User: The target is a DUF4252 domain-containing protein from Flavobacteriaceae.

Target sequence: MKQIMTSIILLLAYTTINAQYNVNSDKYKIAFTSPEALEQYETEAETVLGYENNNFAVDIEIIPIAEQSPAFIKSQKEGAYLTAKFLGLKDIKNGAFLPHIESAFYVIAYDQYEETNTPVYIIAFINKELGLAYEVTVYCYNIDLEAGRKIANSFKWLE

Starting minibinder: DDEDAGLSPDRRNAKKKRKKFSEAMAKIYEEWLDYLEENNIDQKKEPKKAAEVRSKLRKKYLGQ

Predicted structure:
């Protein structure tokens, strides 16, 4: 009886902890995961994919490499910084390289609005084979930086 | 617009800034293409000239 109760508690904890949600775009050959279900929302630009819930917003802007600034193409780290600056984000700081996309680097910045100070992960990368540049923002509205970092680091290519 | 009505003010502001950024990028691209066509600039033959035009447009719409 004691072992059965322990097993049930651990099983329930595992199902809660192990929930992960895959988001795939076959058109743009990009994928990421989230610890929470996100719903795709309709954006006003065809080049922007948006996914959100109450705690996170993930936006991906995709444009041809030829349309992107030379500084972005030379350095994806600089690209992430430029994106954060153009969005009016404050206190931009270096993060780390992504584990699954070559040369991709995330920066951390803050969307300051009235009394709110929302952490944002910003990532820039390119796919030379497809000729596309990607600008990703991960807004962490619940201030869960670890979950936001996991979302940012989960970006990968689909075959 | 109506889909944004249920969002907190900070989230609405964030979406507004993204929309403004995306619209600026689209405008830069359209004006860039128009300029290249009107001035017979071939990006492959004159890549530096084409890039200079794009840099000026980026400054106009983004680099205030």
């Amino acid at each position: 009886m004691k072992q059965i109760m322990t097993s049930i508690i651990l099983l329930l904890a595992y199902t809660t902890i192990n929930a992960q949600y895959n988001v795939n775009s076959d058109k743009y050959k990009i994928a990421f995961t989230s610890p929470e279900a996100l719903e795709q929302y309709e954006t006003e630009a065809e080049t922007v994919l948006g996914y959100e819930n109450n705690n996170f917003a993930v936006d991906i802007e995709i444009i041809p490499i030829a349309e992107q600034s030379p500084a972005f193409i030379k350095s994806q780290k600089e690209g992430a910084y430029l994106t954060a600056k153009f969005l009016g984000l404050k206190d931009i700081k270096n993060g780390a390289f992504l584990p699954h996309i070559e040369s991709a680097f995330y920066v951390i910045a803050y969307d300051q609005y009235e009394e709110t100070n929302t952490p944002v992960y910003i990532i820039a990368f390119i796919n030379k084979e497809l000729g596309l540049a990607y600008e990703v923002t991960v807004y962490c509205y619940n201030i869960d930086l670890e979950a936001g970092r996991k979302i940012a680091n989960s970006f990968k290519w689909l075959e | 617009d109506d889909e944004d009505a249920g969002l907190s003010p900070d989230r609405r502001n964030a979406k507004k800034k993204r929309k403004k950024f995306s619209e600026a990028m689209a405008k830069i691209y359209e004006e860039w293409l128009d300029y290249l066509e009107e001035n017979n600039i071939d990006q492959k033959k004159e890549p530096k000239k084409a890039a200079e035009v794009r840099s000026k447009l980026r400054k106009k719409y983004l680099g205030q």

All structures and effects on binding here are computed by a model, not measured. What does the binder substitution S22I do in the first trial?

Model: Ser22, in the binder's first helix, hydrogen-bonds to the target's Glu61. With isoleucine, predicted affinity falls. The variant cannot be placed reliably, but losing the hydroxyl that makes this bond is a plausible cause.

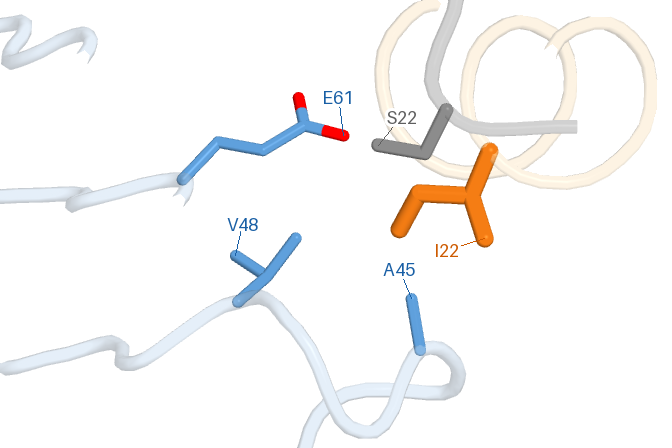
S22I laid onto the earlier pose, with the old side chain gray, the new one orange, and target Ala45, Val48 and Glu61 blue. Dashes in these pictures mark polar contacts in a single prediction; the description keeps to bonds found in a majority of the models.

User: What about Y29H?

Model: Tyr29, further along that helix, rests against target Glu67. Predicted affinity falls, and the binder's position becomes uncertain. The smaller ring may fail to replace tyrosine's packing.

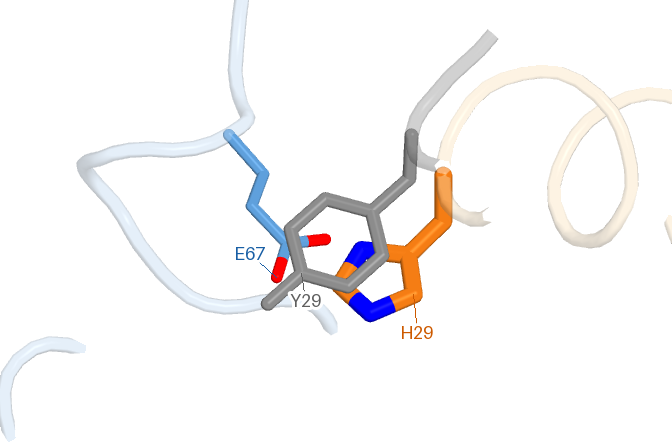
Y29H with target Glu67.

User: And Q43Y with P47A?

Model: Gln43, in the binder's connecting loop, grazes target Ala66, while Pro47 in the second helix has no lasting target contact. Predicted affinity falls for the pair. No dependable structure emerges, and the sparse original contacts do not explain the loss.

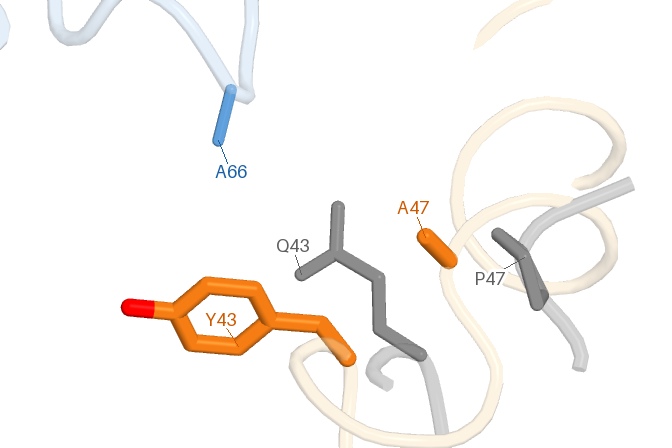
Q43Y and P47A with target Ala66.

User: What if Y29H and Q43Y are combined?

Model: These alter the binder's packing on target Glu67 and its light touch on Ala66. Relative to the start, still the running best, predicted affinity falls. The new contacts are uncertain, but Tyr43 evidently does not rescue His29.

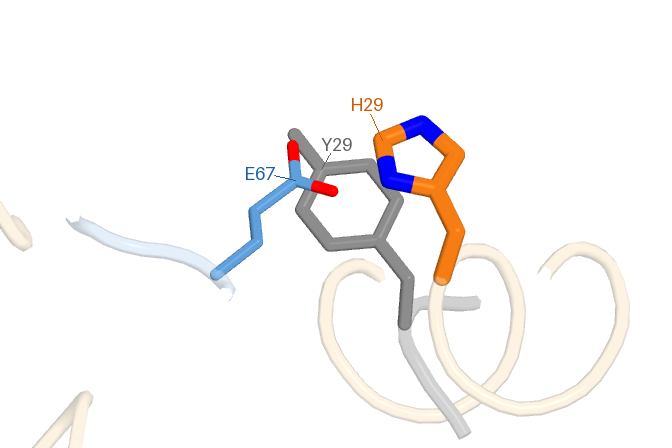
Y29H, from the paired substitutions, with target Glu67.

User: How do K17I and Y29V fare?

Model: Lys17, in the first helix, forms a salt bridge with target Asp111 and a hydrogen bond to the backbone of target Leu87, while Tyr29 meets target Glu67. Predicted affinity falls, with no clear binding arrangement. Isoleucine's side chain can make neither polar bond, though either substitution could be responsible.

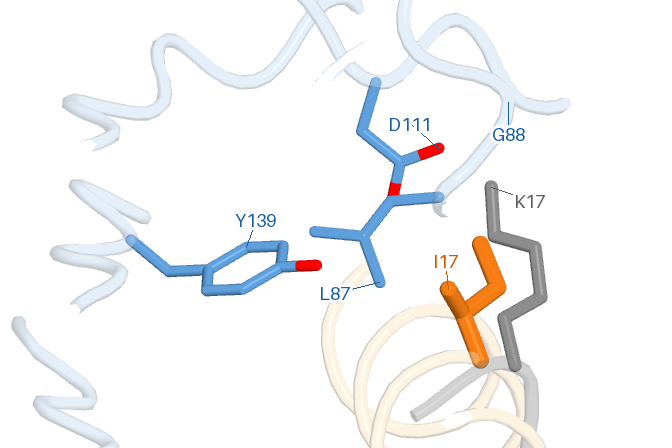
K17I with target Leu87, Gly88, Asp111 and Tyr139.

User: What does Y29L do alone?

Model: It swaps the ring lying on target Glu67 for an aliphatic side chain, and predicted affinity falls. Leucine's contacts cannot be trusted. Taken with histidine, the result suggests that the starting pose prefers tyrosine's size or shape here.

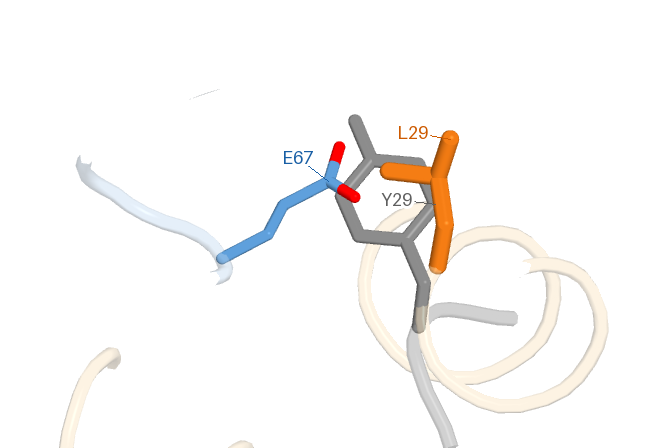
Y29L with target Glu67.

User: And R11Y?

Model: Arg11, early in the first helix, reaches several target residues: it forms a salt bridge with Glu52, hydrogen-bonds to the backbone of Asn53 and Asn54, and leans on Tyr141. Predicted affinity falls with tyrosine. Its placement is unresolved, but a neutral ring probably cannot reproduce arginine's polar network.

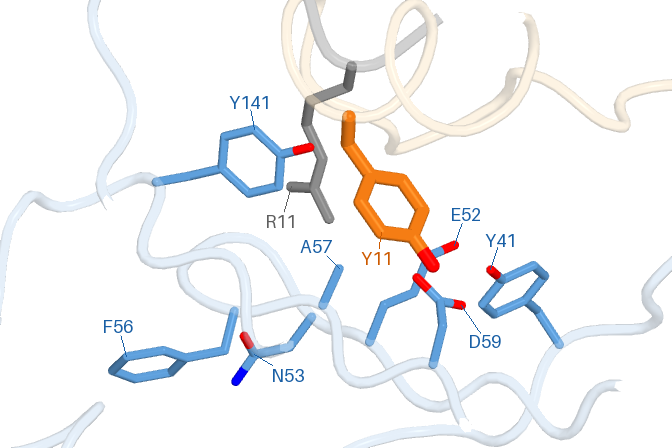
R11Y laid onto the earlier pose, with target residues including Glu52, Asn53 and Tyr141.

User: What happens with E3S and R18A?

Model: Glu3, in the binder's opening loop, only brushes target Glu42. Arg18, in the first helix, packs and pairs its charge with target Asp59 and hydrogen-bonds to target Thr137. Predicted affinity falls sharply, leaving no reliable pose. Removing the arginine is the likelier cause, although this trial does not separate the two.

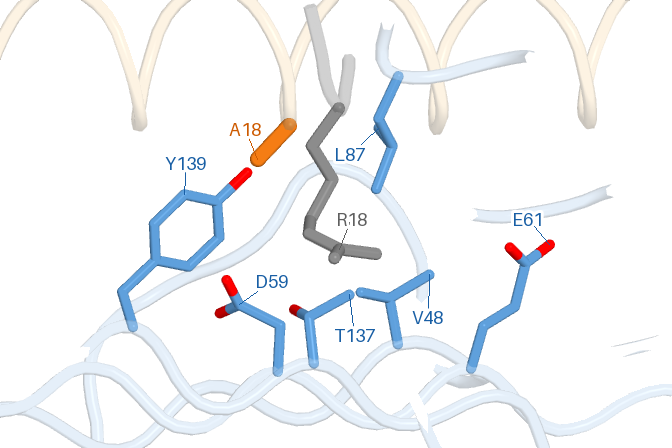
R18A with target residues including Asp59, Thr137 and Tyr139.

User: How about Y29H with R54Y?

Model: Binder Tyr29 and Arg54, the latter in the second helix, both lie against target Glu67, and Arg54 also hydrogen-bonds to its backbone. Predicted affinity rises sharply, making this the running best.

The binder shifts, bringing His29 against target Thr47 and Tyr54 onto target Ile63, Pro64 and Ile65. Binder Arg18 gains a hydrogen bond to target Tyr41, while Arg11 loses its salt bridge to target Glu52. An aromatic ring plausibly suits the nonpolar patch around Pro64. Since Y29H alone is unfavorable, R54Y appears to drive the gain, but whether it needs His29 is untested. Both carry forward.

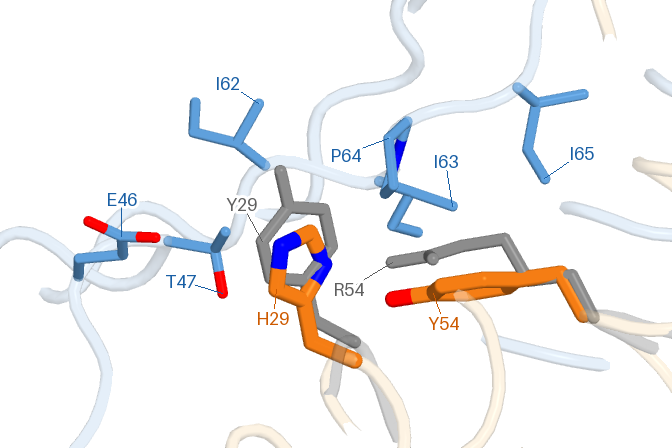
R54Y and Y29H, with the old binder laid onto the new pose, beside target residues including Thr47, Ile63, Pro64 and Ile65.

User: From there, what do K19R and S22T do?

Model: Both first-helix residues now touch target Glu44, and Ser22 hydrogen-bonds to the target backbone at Glu44 and Ala45. Predicted affinity falls steeply. The pose moves, with Arg19 still on Glu44 but Thr22 only skimming target Ala45, Val48 and Glu61. As with isoleucine earlier, branching at position 22 may fit poorly, though K19R could contribute.

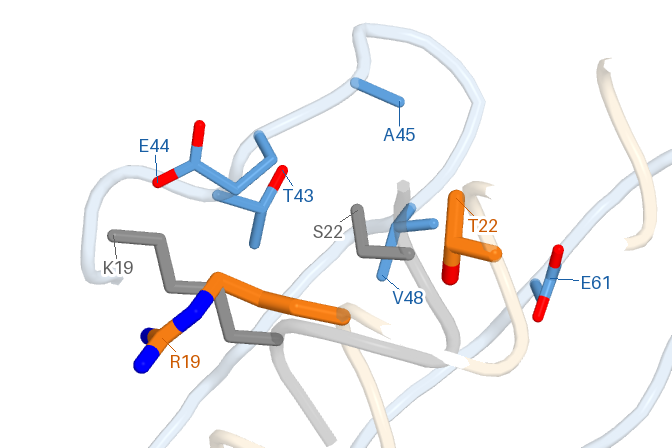
S22T and K19R with target Thr43, Glu44, Ala45, Val48 and Glu61.

User: What about E23Y?

Model: Glu23, in the first helix, sits against target Glu44 despite their shared negative charge. There is a large fall in predicted affinity. Tyr23 finds no stable partner, and binder Ser22, His29 and Trp32 lose their packing on target Glu44, Thr47 and Pro64, respectively. That loosening may outweigh any relief from repulsion.

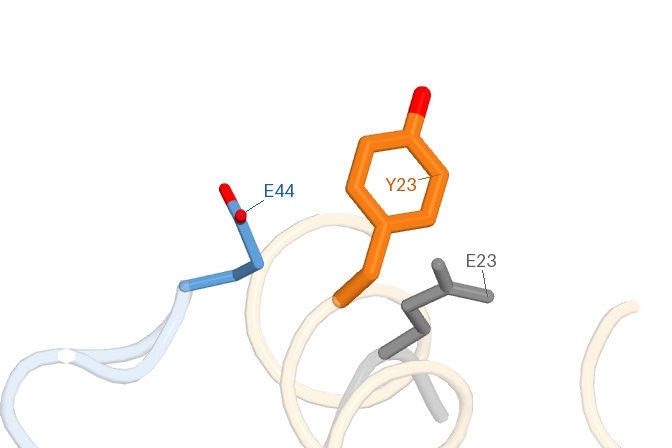
E23Y with target Glu44.

User: And A14L together with K19H?

Model: In the first helix, Ala14 lightly touches target Asp111, Tyr139 and Tyr141, and Lys19 rests on target Glu44. Predicted affinity is essentially unchanged, so neither substitution is kept. Leu14 packs more fully against the same neighbors, and His19 adds a hydrogen bond to Glu44. The extra contacts may be offset by the cost of burying polar groups, or the substitutions may cancel.

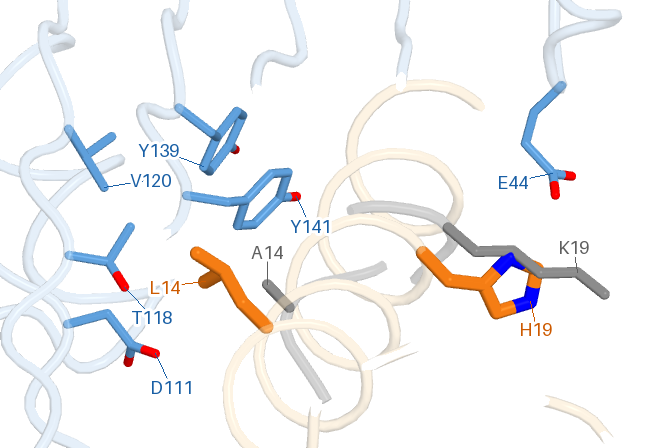
A14L and K19H with target residues including Glu44, Asp111, Tyr139 and Tyr141.

User: What does D10N do?

Model: Asp10, near the start of the first helix, lies against target Tyr113 and Thr116. Predicted affinity rises, and D10N joins the running best. Asn10 packs against target Thr116 and Tyr141 and hydrogen-bonds to Thr118 and the Tyr141 backbone. Asparagine is about the same size as aspartate but is neutral and can donate hydrogen bonds, which probably suits this site.

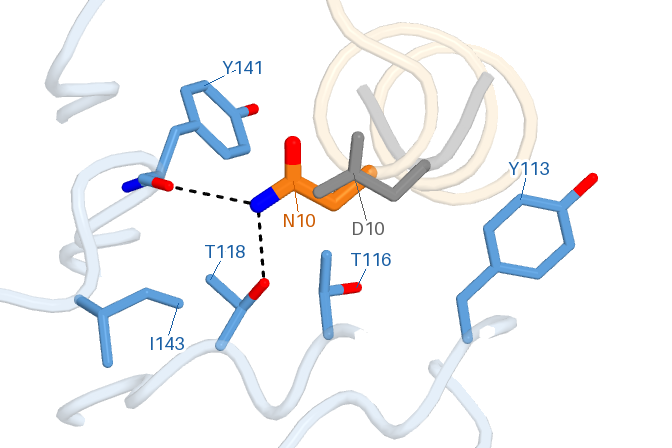
D10N with target Tyr113, Thr116, Thr118, Tyr141 and Ile143.

User: How do R11K and A50R compare with that?

Model: In the running best, binder Arg11 again pairs with target Glu52, hydrogen-bonds to Asn54 and the Asn53 backbone, and touches Tyr141. Ala50, in the second helix, just reaches target Ile65. Predicted affinity falls. Lys11 keeps the Asn53 and Tyr141 contacts but loses the others, while Arg50 forms a salt bridge with target Glu67. Lysine may be unable to span the partners of arginine's broad tip, though its effect is not isolated.

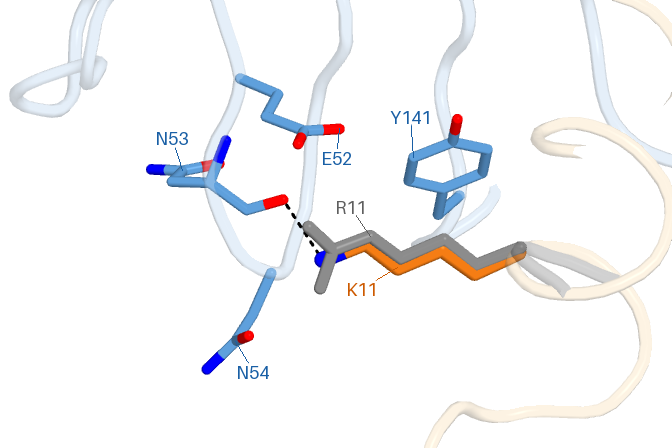
R11K with target Glu52, Asn53, Asn54 and Tyr141.

User: And R18L?

Model: Binder Arg18 now forms salt bridges with target Glu52 and Asp59, hydrogen-bonds to Tyr41 and Tyr141, and lies on Tyr139. Predicted affinity falls a long way. Leu18 touches Asp59 and Tyr139 in a shifted pose, but offers no charge or side-chain hydrogen bonds, which this acidic site seems to need.

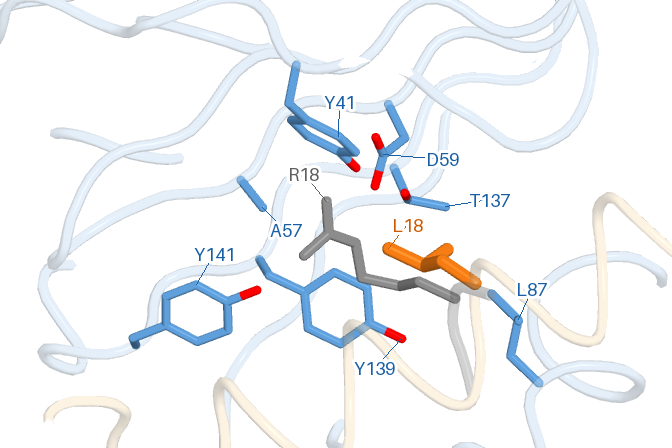
R18L with target residues including Tyr41, Asp59, Tyr139 and Tyr141.

User: What happens with E23N?

Model: Binder Glu23 still lies against the like-charged target Glu44. With asparagine, predicted affinity falls. Asn23 hardly reaches Glu44, and binder Lys19 and Ser22 stop packing against it. Both replacements at position 23 remove the charge and disturb Ser22, suggesting that local fit matters more than the apparent repulsion.

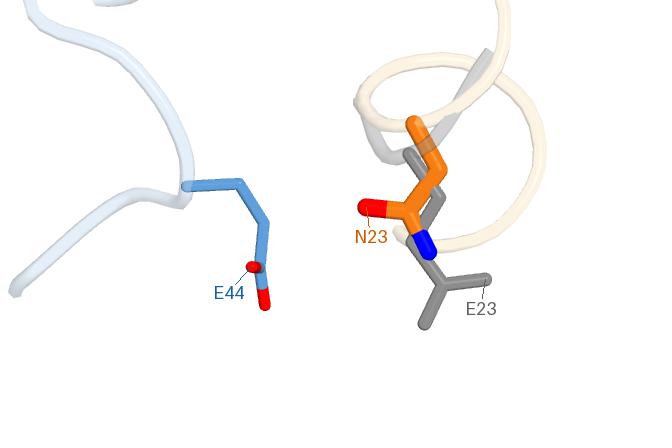
E23N with target Glu44.

User: What about R18F with L62F?

Model: Binder Arg18 holds its network around target Glu52 and Asp59, while Leu62, late in the second helix, contacts target Leu82 and Phe86. Predicted affinity falls sharply. Phe18 meets target Tyr41, Thr43, Val48 and Asp59, and Phe62 retains only Phe86. Loss of arginine's polar bonds would fit the alanine and leucine results too, although L62F may share the blame.

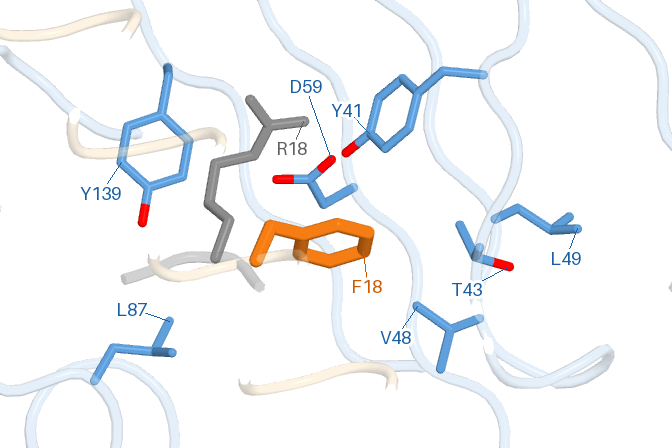
R18F with target residues including Tyr41, Thr43, Val48 and Asp59.

User: Which design is best overall, and what does this target want from a binder?

Model: The best design carries D10N, Y29H and R54Y, with predicted affinity far above that of the start.

Its sequence: DDEDAGLSPNRRNAKKKRKKFSEAMAKIHEEWLDYLEENNIDQKKEPKKAAEVYSKLRKKYLGQ

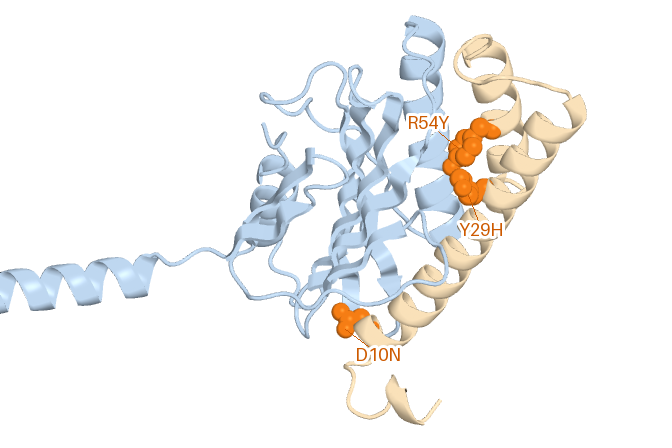
The whole final complex, with the target pale blue, the binder pale orange and the side chains that differ from the start as orange spheres.

The predictions favor a first helix with well-placed polar groups: Arg18 for target Glu52, Asp59 and the nearby tyrosines, Arg11 for target Glu52 through Asn54, and a neutral amide at position 10 for target Thr118 and Tyr141. Single substitutions support each of these. Binder Lys17 pairs with target Asp111, though its importance is not isolated. Beside target Glu44, the preference is for a small serine at binder position 22 and glutamate at 23.

They also favor nonpolar packing, particularly binder Tyr54 on target Ile63 and Ile65, accompanied by His29 on target Thr47. In the modelled complex, binder Trp32 covers target Pro64 and Ile65, Phe21 and Leu62 meet the patch around target Phe86, and Arg58 bridges target Glu61 and Glu135, though no trial tests these individually.

The predictions argue against replacing either Arg11 or Arg18, putting a branched side chain at 22, changing position 29 alone in the starting design, or removing Glu23 merely because it sits beside a like charge.